# Shaping a minibinder against a SnoaL-like domain

The starting design is a 63-residue minibinder that rests a helix and a strand against a SnoaL-like domain protein from Mycobacteriales.

Target sequence: MSSAPFADELLATVQASPAAVGAHDKDTWVGLFATYGQVNDPVGSRPHIGESAIGKFYDTFIAPNTIVFDVENDVVAGMSVLRDLTIHTTMSTGVTMHIPMHLRYDVVEDGRPRPSRSTGYSPTGNYAP

Starting binder: SPVLAFLRFQLNFAYPDDKINSMTFDVEKKDDGTITITATLEVTDKNGEVREETFVFTFWVDN

In silico complex, binder last:
């Protein structure tokens, strides 16, 4: 697969995720995932696979909160983007958590730029295993 | 604490088809103000198999 022309497309795909979250745009955010895509959050727990499960994840953890993404670095590695960031999540209680994370977005070729996987809460250095 | 309640809820949500037999938290506040919570779960899957799961959360809070 071509690395240079597709890197900008991969970056655009993964950048759409925080944009949709910030806009509270469920349909766009869920639509970023492939038909067999998944959210694994936290890493090591059972993944949320498919549109219905990902939609329930959104309704439970994204919709009720205000989430701001402070992205420090995105690195393209093949069809994946590795992201270093801190998320700032303000919960309905008024508490704001600041969570440093490492995320991996795996993007598949299904005719649309959709991540097939993401890592959940992954404190700095915690892509274990 | 609202953070512990949130983490407990998230972990229950991540195991919808399993039985969570126990969930314990170890909380450590480091010198730099960050908080590390280690969650240890004992889970029975739908086949009756029991396993231990461990998750580590590092963050800080406003206030």
């Amino acid at each position: 697969m071509s690395s240079a022309p597709f890197a900008d497309e991969l970056l655009a795909t993964v950048q759409a995720s925080p944009a949709a979250v910030g806009a509270h745009d469920k349909d766009t955010w869920v639509g970023l995932f492939a038909t067999y895509g998944q959210v694994n959050d936290p890493v090591g727990s059972r993944p949320h696979i498919g549109e219905s499960a990902i939609g329930k994840f959104y309704d439970t953890f994204i919709a009720p909160n205000t989430i701001v993404f402070d992205v420090e670095n995105d690195v393209v590695a093949g069809m994946s983007v590795l992201r270093d960031l801190t998320i700032h999540t303000t919960m309905s209680t008024g508490v704001t958590m600041h969570i440093p994370m490492h995320l991996r977005y795996d993007v598949v070729e299904d005719g649309r730029p959709r991540p097939s996987r993401s890592t959940g809460y992954s404190p700095t250095g915690n892509y274990a295993p | 604490s609202p953070v512990l309640a949130f983490l407990r809820f998230q972990l229950n949500f991540a195991y919808p088809d399993d039985k969570i037999n126990s969930m314990t938290f170890d909380v450590e506040k480091k010198d730099d103000g960050t908080i590390t919570i280690t969650a240890t779960l004992e889970v029975t899957d739908k086949n009756g198999e029991v396993r231990e799961e461990t998750f580590v959360f590092t963050f800080w809070v406003d206030n």

The binder's helix brings Phe6, Phe9 and Phe13 against the target's Phe61, while its third strand runs from the target's Pro42 loop to a backbone pairing with target His98. Between them, binder Asp18 forms a salt bridge with target Arg46.

All structures and binding outcomes here are computed, not measured. Each step changes the reference, meaning the best design so far.

## 1. Val3 to Ala

Could changing Val3 to Ala give the binder a tighter hold? No, the predicted hold stays similar. The smaller side chain still reaches target Met97, so this helix position seems to need little bulk. The reference keeps Val.

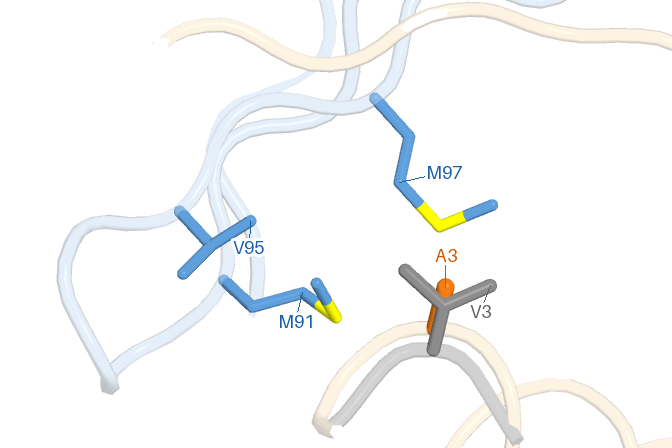
Binder Val3 to Ala beside target Met91, Val95 and Met97, with the old side chain gray, the new one orange and target residues blue. The close-ups each come from a single predicted structure, whose polar contacts are dashed; a bond that most other predictions lack is treated as absent in the text.

## 2. Trp60 to Thr

Would changing Trp60 to Thr make the binder better? Probably not; it looks unchanged. This strand residue stops leaning on target His98 and Pro100 but keeps its backbone hydrogen bond to His98, suggesting that the ring is dispensable here. Trp stays.

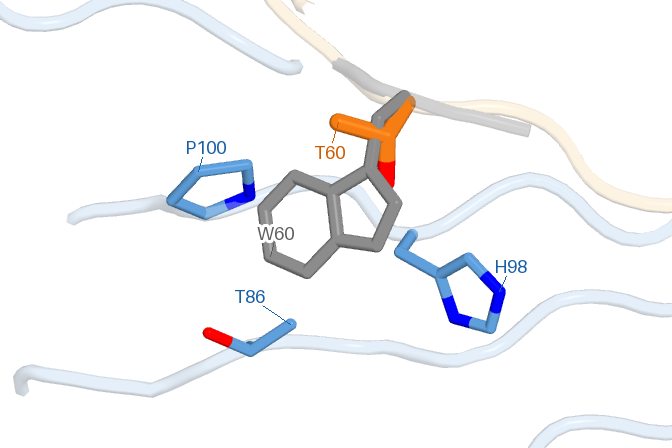
Binder Trp60 to Thr near target Thr86, His98 and Pro100.

## 3. Leu11 to Asn

Suppose Leu11 became Asn: would this be a poorer binder? Yes, it is predicted to be poorer. Leu reaches from the helix to target Pro42, whereas Asn finds no lasting partner. Proline's nonpolar ring probably favors a greasy neighbor, and Leu is kept.

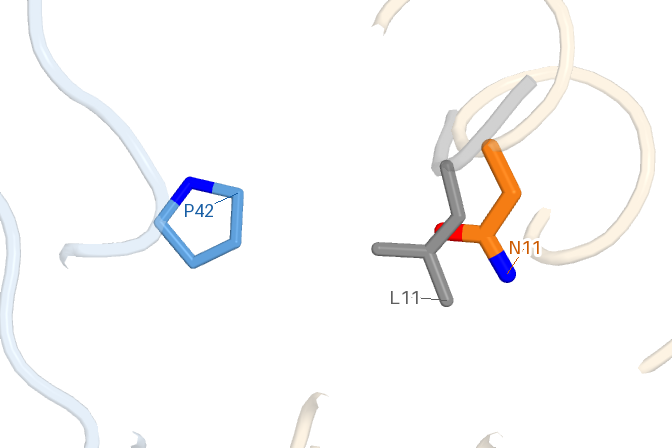
Binder Leu11 to Asn beside target Pro42.

## 4. Phe13 to Asn, Trp60 to Ile

With Phe13 changed to Asn and Trp60 to Ile, how does the binder compare? It is predicted to bind far worse, and cannot be placed reliably. Phe13 had touched target His48, Lys56, Phe57, Thr60 and Phe61, a patch a small amide may cover poorly. The two effects cannot be separated, and both changes are dropped.

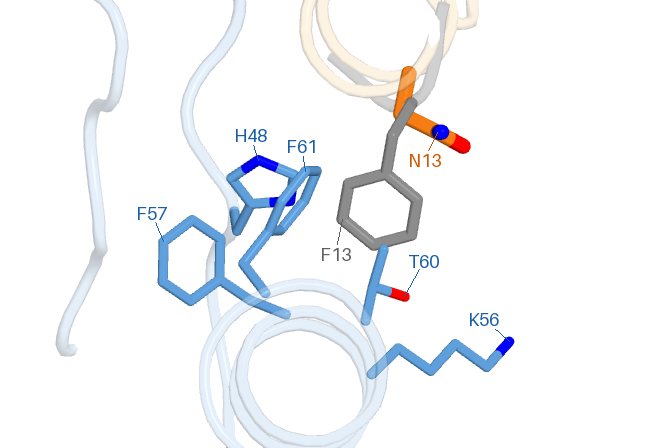
Binder Phe13 to Asn with target His48, Lys56, Phe57, Thr60 and Phe61.

## 5. Glu53 to Ala

Does changing Glu53 to Ala compromise binding? No, the prediction matches the reference. This strand residue only grazes target Gly44, so Ala has little to give up. Glu remains.

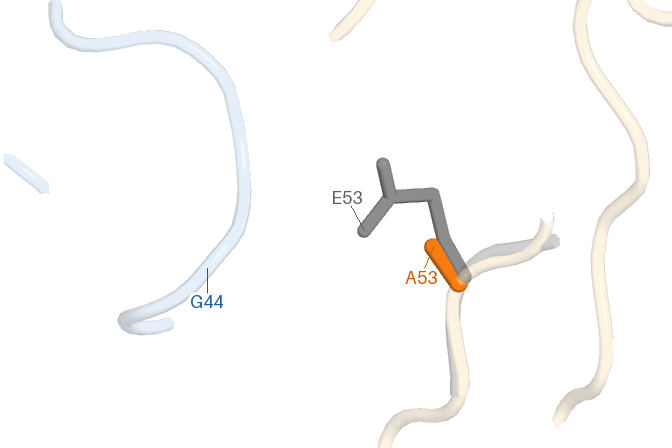
Binder Glu53 to Ala near target Gly44.

## 6. Phe13 to Ile, Phe57 to Leu

How does changing the binder's Phe13 to Ile and Phe57 to Leu alter the interaction? Its predicted strength is about the same. Ile13 retains only target Phe61, and Leu57 trades target Pro42 for Ile99. Possibly compensating, binder Ala14 meets target Pro42 and binder Asp17 pairs with target Arg46. Neither change is adopted.

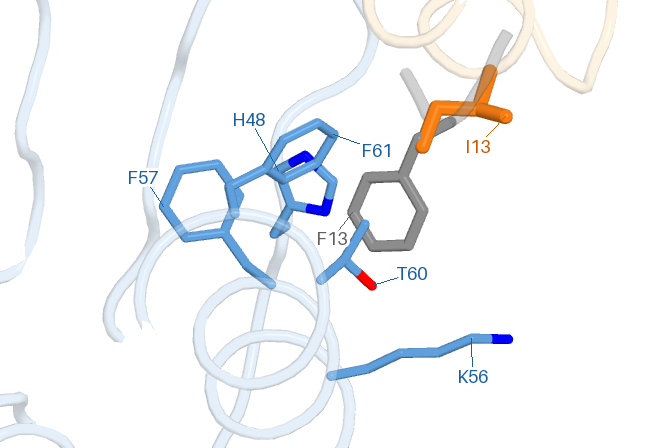
Binder Phe13 to Ile with target His48, Lys56, Phe57, Thr60 and Phe61.

## 7. Phe6 to Tyr, Asp62 to Lys

Could changing Phe6 to Tyr and Asp62 to Lys tighten the hold? No, a looser hold is predicted. Tyr6 keeps target Phe61 and Met91 and adds Met97. Near the binder's end, Lys62 loses Asp's hydrogen bonds to target His98 and the Thr96 backbone. That may be the cost, though neither change is isolated. Both are discarded.

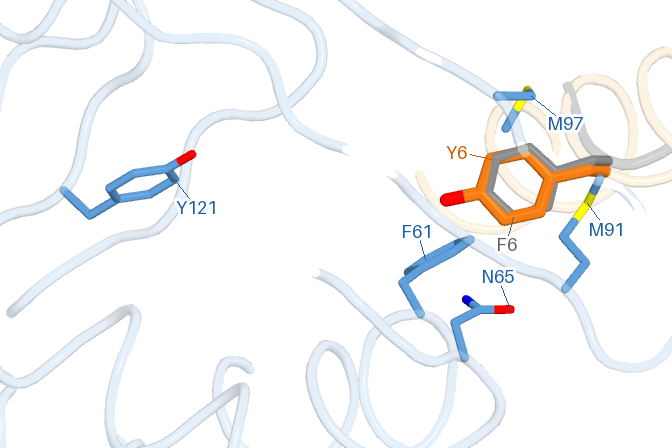
Binder Phe6 to Tyr among target Phe61, Asn65, Met91, Met97 and Tyr121.

## 8. Leu11 to Ser, Asp62 to Tyr

Would changing Leu11 to Ser and Asp62 to Tyr make the binder better? Probably not; it looks worse, and its placement is uncertain. The pair removes both the nonpolar partner of target Pro42 and the carboxylate that bonds to target His98. Either could matter, and the reference stands.

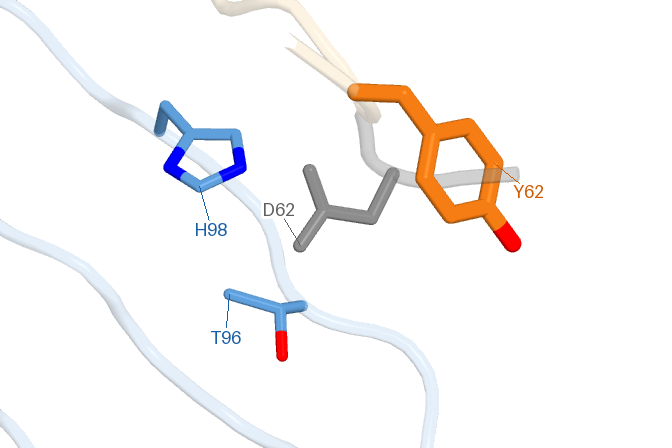
Binder Asp62 to Tyr beside target Thr96 and His98.

## 9. Asp62 to Val

Suppose Asp62 alone became Val: would binding be poorer? Yes, according to the prediction. Val keeps the backbone bond to target Thr96 and touches target His98, but its side chain cannot hydrogen-bond. Although binder Trp60 gains a bond to that histidine, Asp's polar contact seems hard to replace. Asp stays.

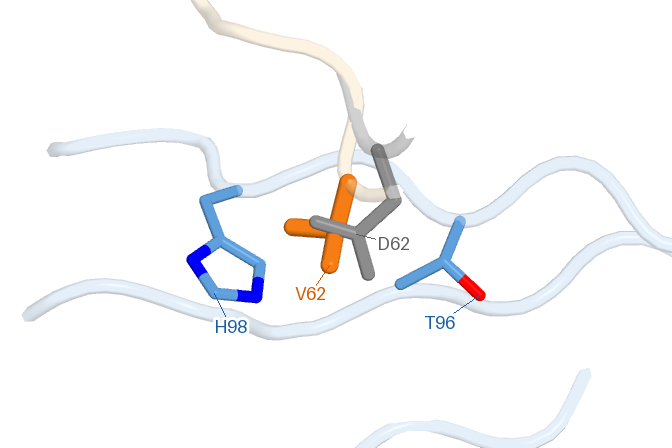
Binder Asp62 to Val beside target Thr96 and His98.

## 10. Phe13 to Met, Trp60 to His

After changing Phe13 to Met and Trp60 to His, how does the binder compare? Predicted binding is far worse, with no dependable arrangement on the target. Met is hydrophobic, so greasiness at position 13 evidently guarantees nothing, but the strand change could also be responsible. Both are dropped.

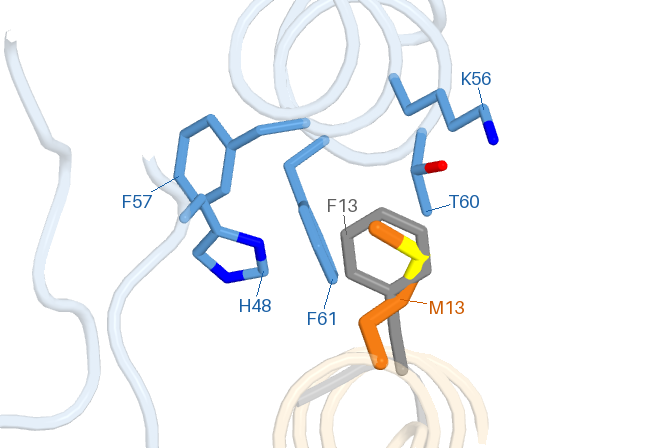
Binder Phe13 to Met with target His48, Lys56, Phe57, Thr60 and Phe61.

## 11. Gln10 to Lys

Does changing Gln10 to Lys compromise binding? No, it is a predicted improvement. From the helix, Gln hydrogen-bonds to target Asp41 and touches target Phe61. Lys forms a salt bridge with that aspartate, keeps Phe61 and adds target Pro42. A long nonpolar stem with a positive tip appears to suit this mixed surface. Lys10 joins the reference.

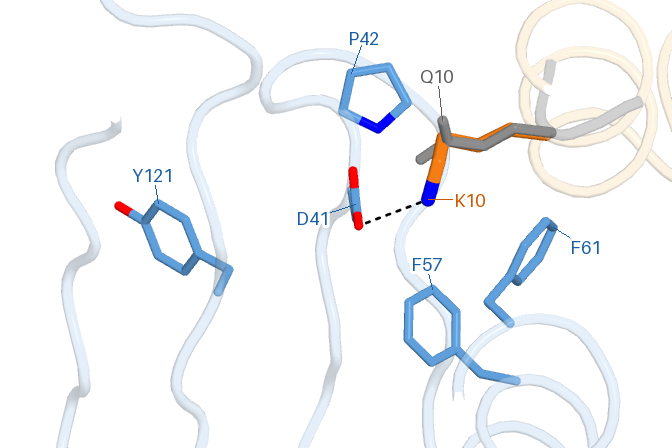
Binder Gln10 to Lys among target Asp41, Pro42, Phe57, Phe61 and Tyr121.

## 12. Lys10 to Glu, Phe13 to Arg

How does changing Lys10 to Glu and Phe13 to Arg alter the interaction? It is predicted to be greatly diminished. Glu10 loses the salt bridge and shares the charge of target Asp41, while Arg13 touches only target Thr60. The binder shifts, and its Phe6 and Phe9 leave target Phe61. Either new charge could be disruptive, and neither is kept.

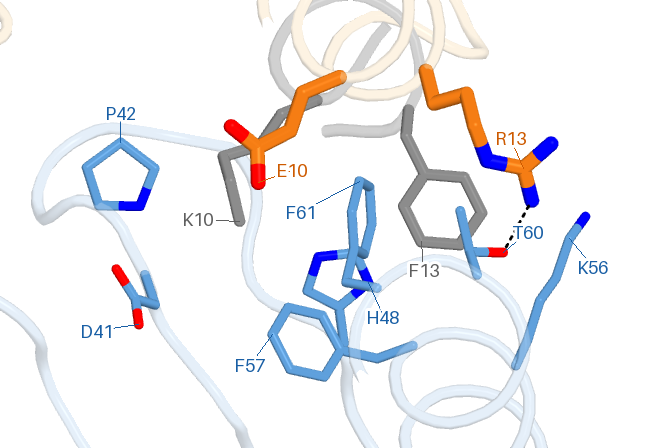
Binder Lys10 to Glu and Phe13 to Arg with target Asp41, Pro42, His48, Lys56, Phe57, Thr60 and Phe61.

## 13. Ala14 to Asn, Phe59 to Tyr

Could changing Ala14 to Asn and Phe59 to Tyr tighten the hold? Yes, a tighter hold is predicted. Where Ala only brushes the target loop, Asn14 hydrogen-bonds to target Ser45, His48 and the Asp41 backbone. On the strand, Tyr59 merely skims target Met97 and Ile99, which Phe had rested against. The amide's bonds are a plausible explanation, but it is not tested alone. Both changes enter the reference.

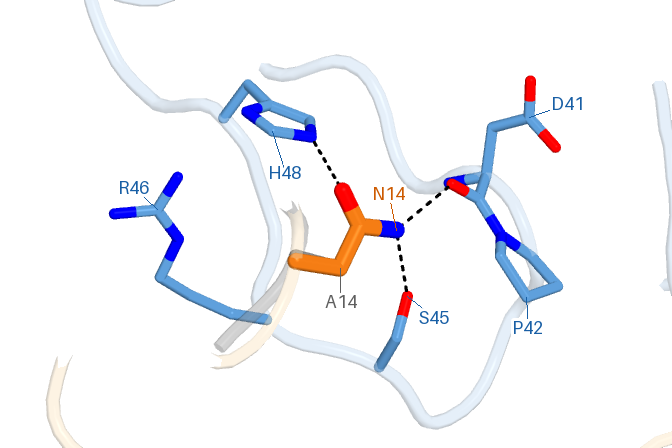
Binder Ala14 to Asn among target Asp41, Pro42, Ser45, Arg46 and His48.

## 14. Phe55 to His, Val61 to Ala

Would changing Phe55 to His and Val61 to Ala make the binder better? Probably not; it looks far worse. Phe55 lies across target Pro42, Gly44 and Ser45, but His retains only Pro42. Ala61 loses target Met97. Thinner nonpolar cover at both ends of the strand may explain the drop, and the pair is rejected.

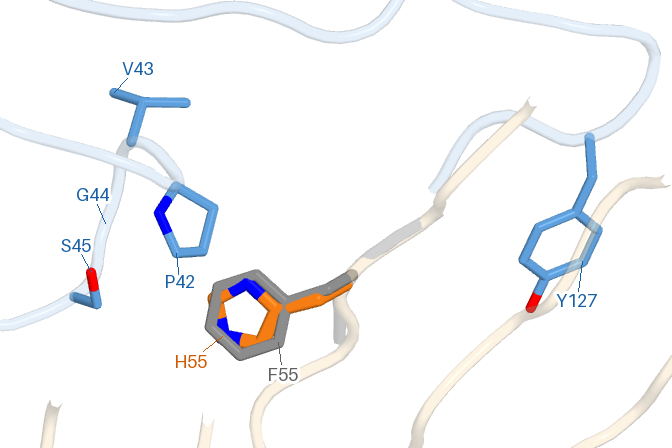
Binder Phe55 to His near target Pro42, Val43, Gly44, Ser45 and Tyr127.

## 15. Phe13 to Tyr

Suppose Phe13 became Tyr: would this be a poorer binder? No, it is expected to be about as good. The ring still meets target His48, Thr60 and Phe61, though not Lys56, so the hydroxyl seems tolerated without helping. Phe stays.

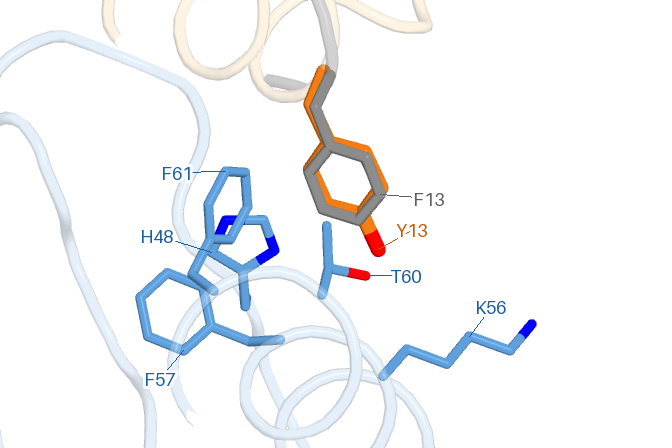
Binder Phe13 to Tyr with target His48, Lys56, Phe57, Thr60 and Phe61.

## 16. Pro2 to Phe, Lys10 to Leu

With Pro2 changed to Phe and Lys10 to Leu, how does the binder compare? It is predicted to bind far worse. At the helix's start, Phe2 trades target Val95 for Met91. Leu10 still touches target Pro42 and Phe61 but cannot pair with Asp41. This fits a need for a polar tip, though Phe2 may share the blame. Neither change survives.

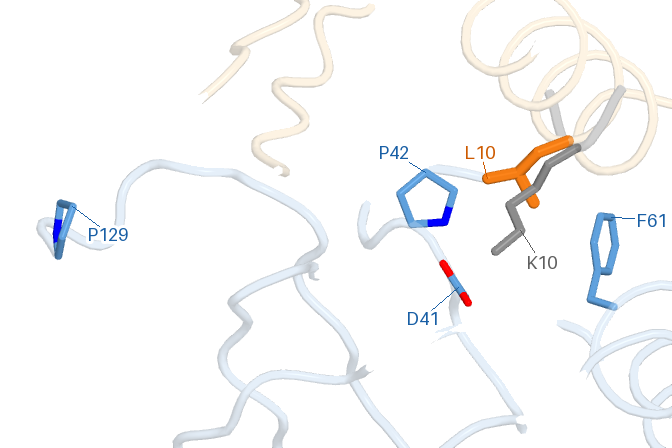
Binder Lys10 to Leu near target Asp41, Pro42, Phe61 and Pro129.

## 17. Arg51 to Ser, Val56 to Ile

Does changing Arg51 to Ser and Val56 to Ile compromise binding? No, the prediction improves. Neither new strand residue holds a persistent target contact, and Ile56 gives up Val's contact with target Tyr127. Elsewhere, binder Tyr15 regains target Arg46 and binder Phe57 reaches target Ile99. The contacts leave the cause unclear, but both changes are carried forward.

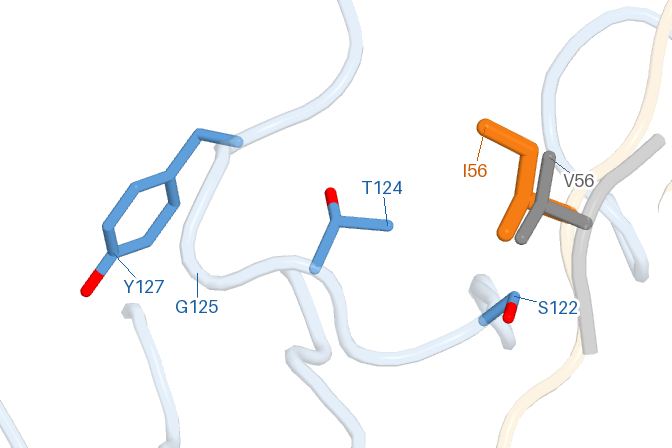
Binder Val56 to Ile near target Ser122, Thr124, Gly125 and Tyr127.

## 18. Phe13 to Leu, Asp18 to Gln

How does changing Phe13 to Leu and Asp18 to Gln alter the interaction? It is predicted to be much weaker. Leu13 keeps Phe's partners, although binder Phe9 loses target Phe61. In the loop, neutral Gln18 gives up the salt bridge to target Arg46. That loss is a reasonable suspect, though not isolated. The reference is retained.

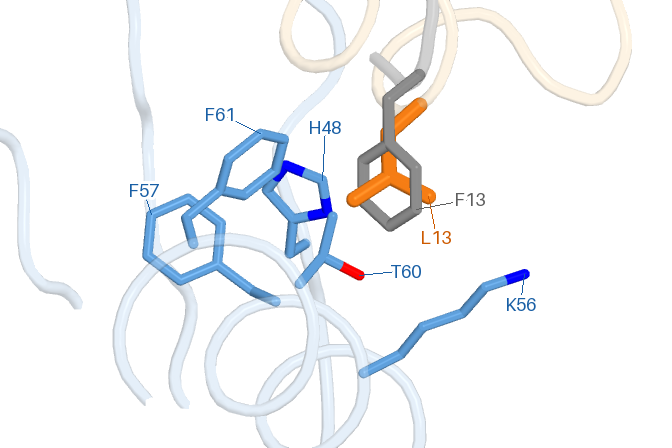
Binder Phe13 to Leu with target His48, Lys56, Phe57, Thr60 and Phe61.

## What this target wants

The best design comes from step 17 and carries Gln10 to Lys, Ala14 to Asn, Arg51 to Ser, Val56 to Ile and Phe59 to Tyr. It is predicted to bind far better than the start, with a confidently modelled interface.

Final binder: SPVLAFLRFKLNFNYPDDKINSMTFDVEKKDDGTITITATLEVTDKNGEVSEETFIFTYWVDN

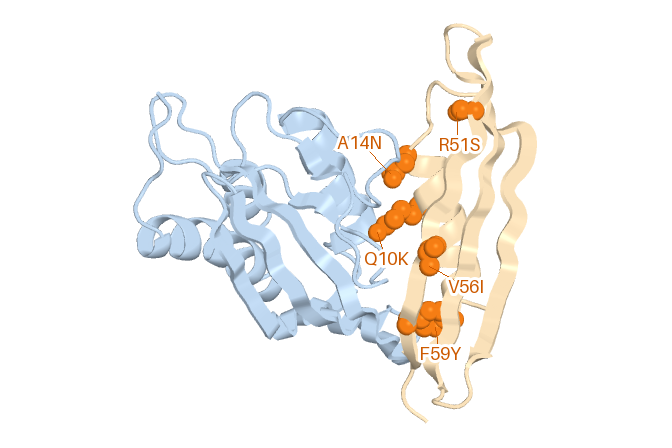
The final complex, with the target pale blue, the binder pale orange and side chains that differ from the start as orange spheres.

Along the binder's helix, the predictions favor aromatic rings at 6, 9 and 13 around target Phe61, and nonpolar Leu11 against target Pro42. Position 13 accepts Phe or Tyr, and Ile in one pairing. Among polar contacts, they favor Lys10 opposite target Asp41 and Asp62 beside target His98. Evidence from paired changes also supports Asn14 bonding into the target loop, Asp18 facing target Arg46, and Phe55 and Val61 covering target Pro42 and Met97. Positions 3, 53 and 60 each tolerate a smaller side chain.

The predictions argue against making position 11 polar or replacing Asp62. Less certainly, they discourage removing the charges at 10 and 18, putting Asn or Arg at 13, or changing 13 and 60 together.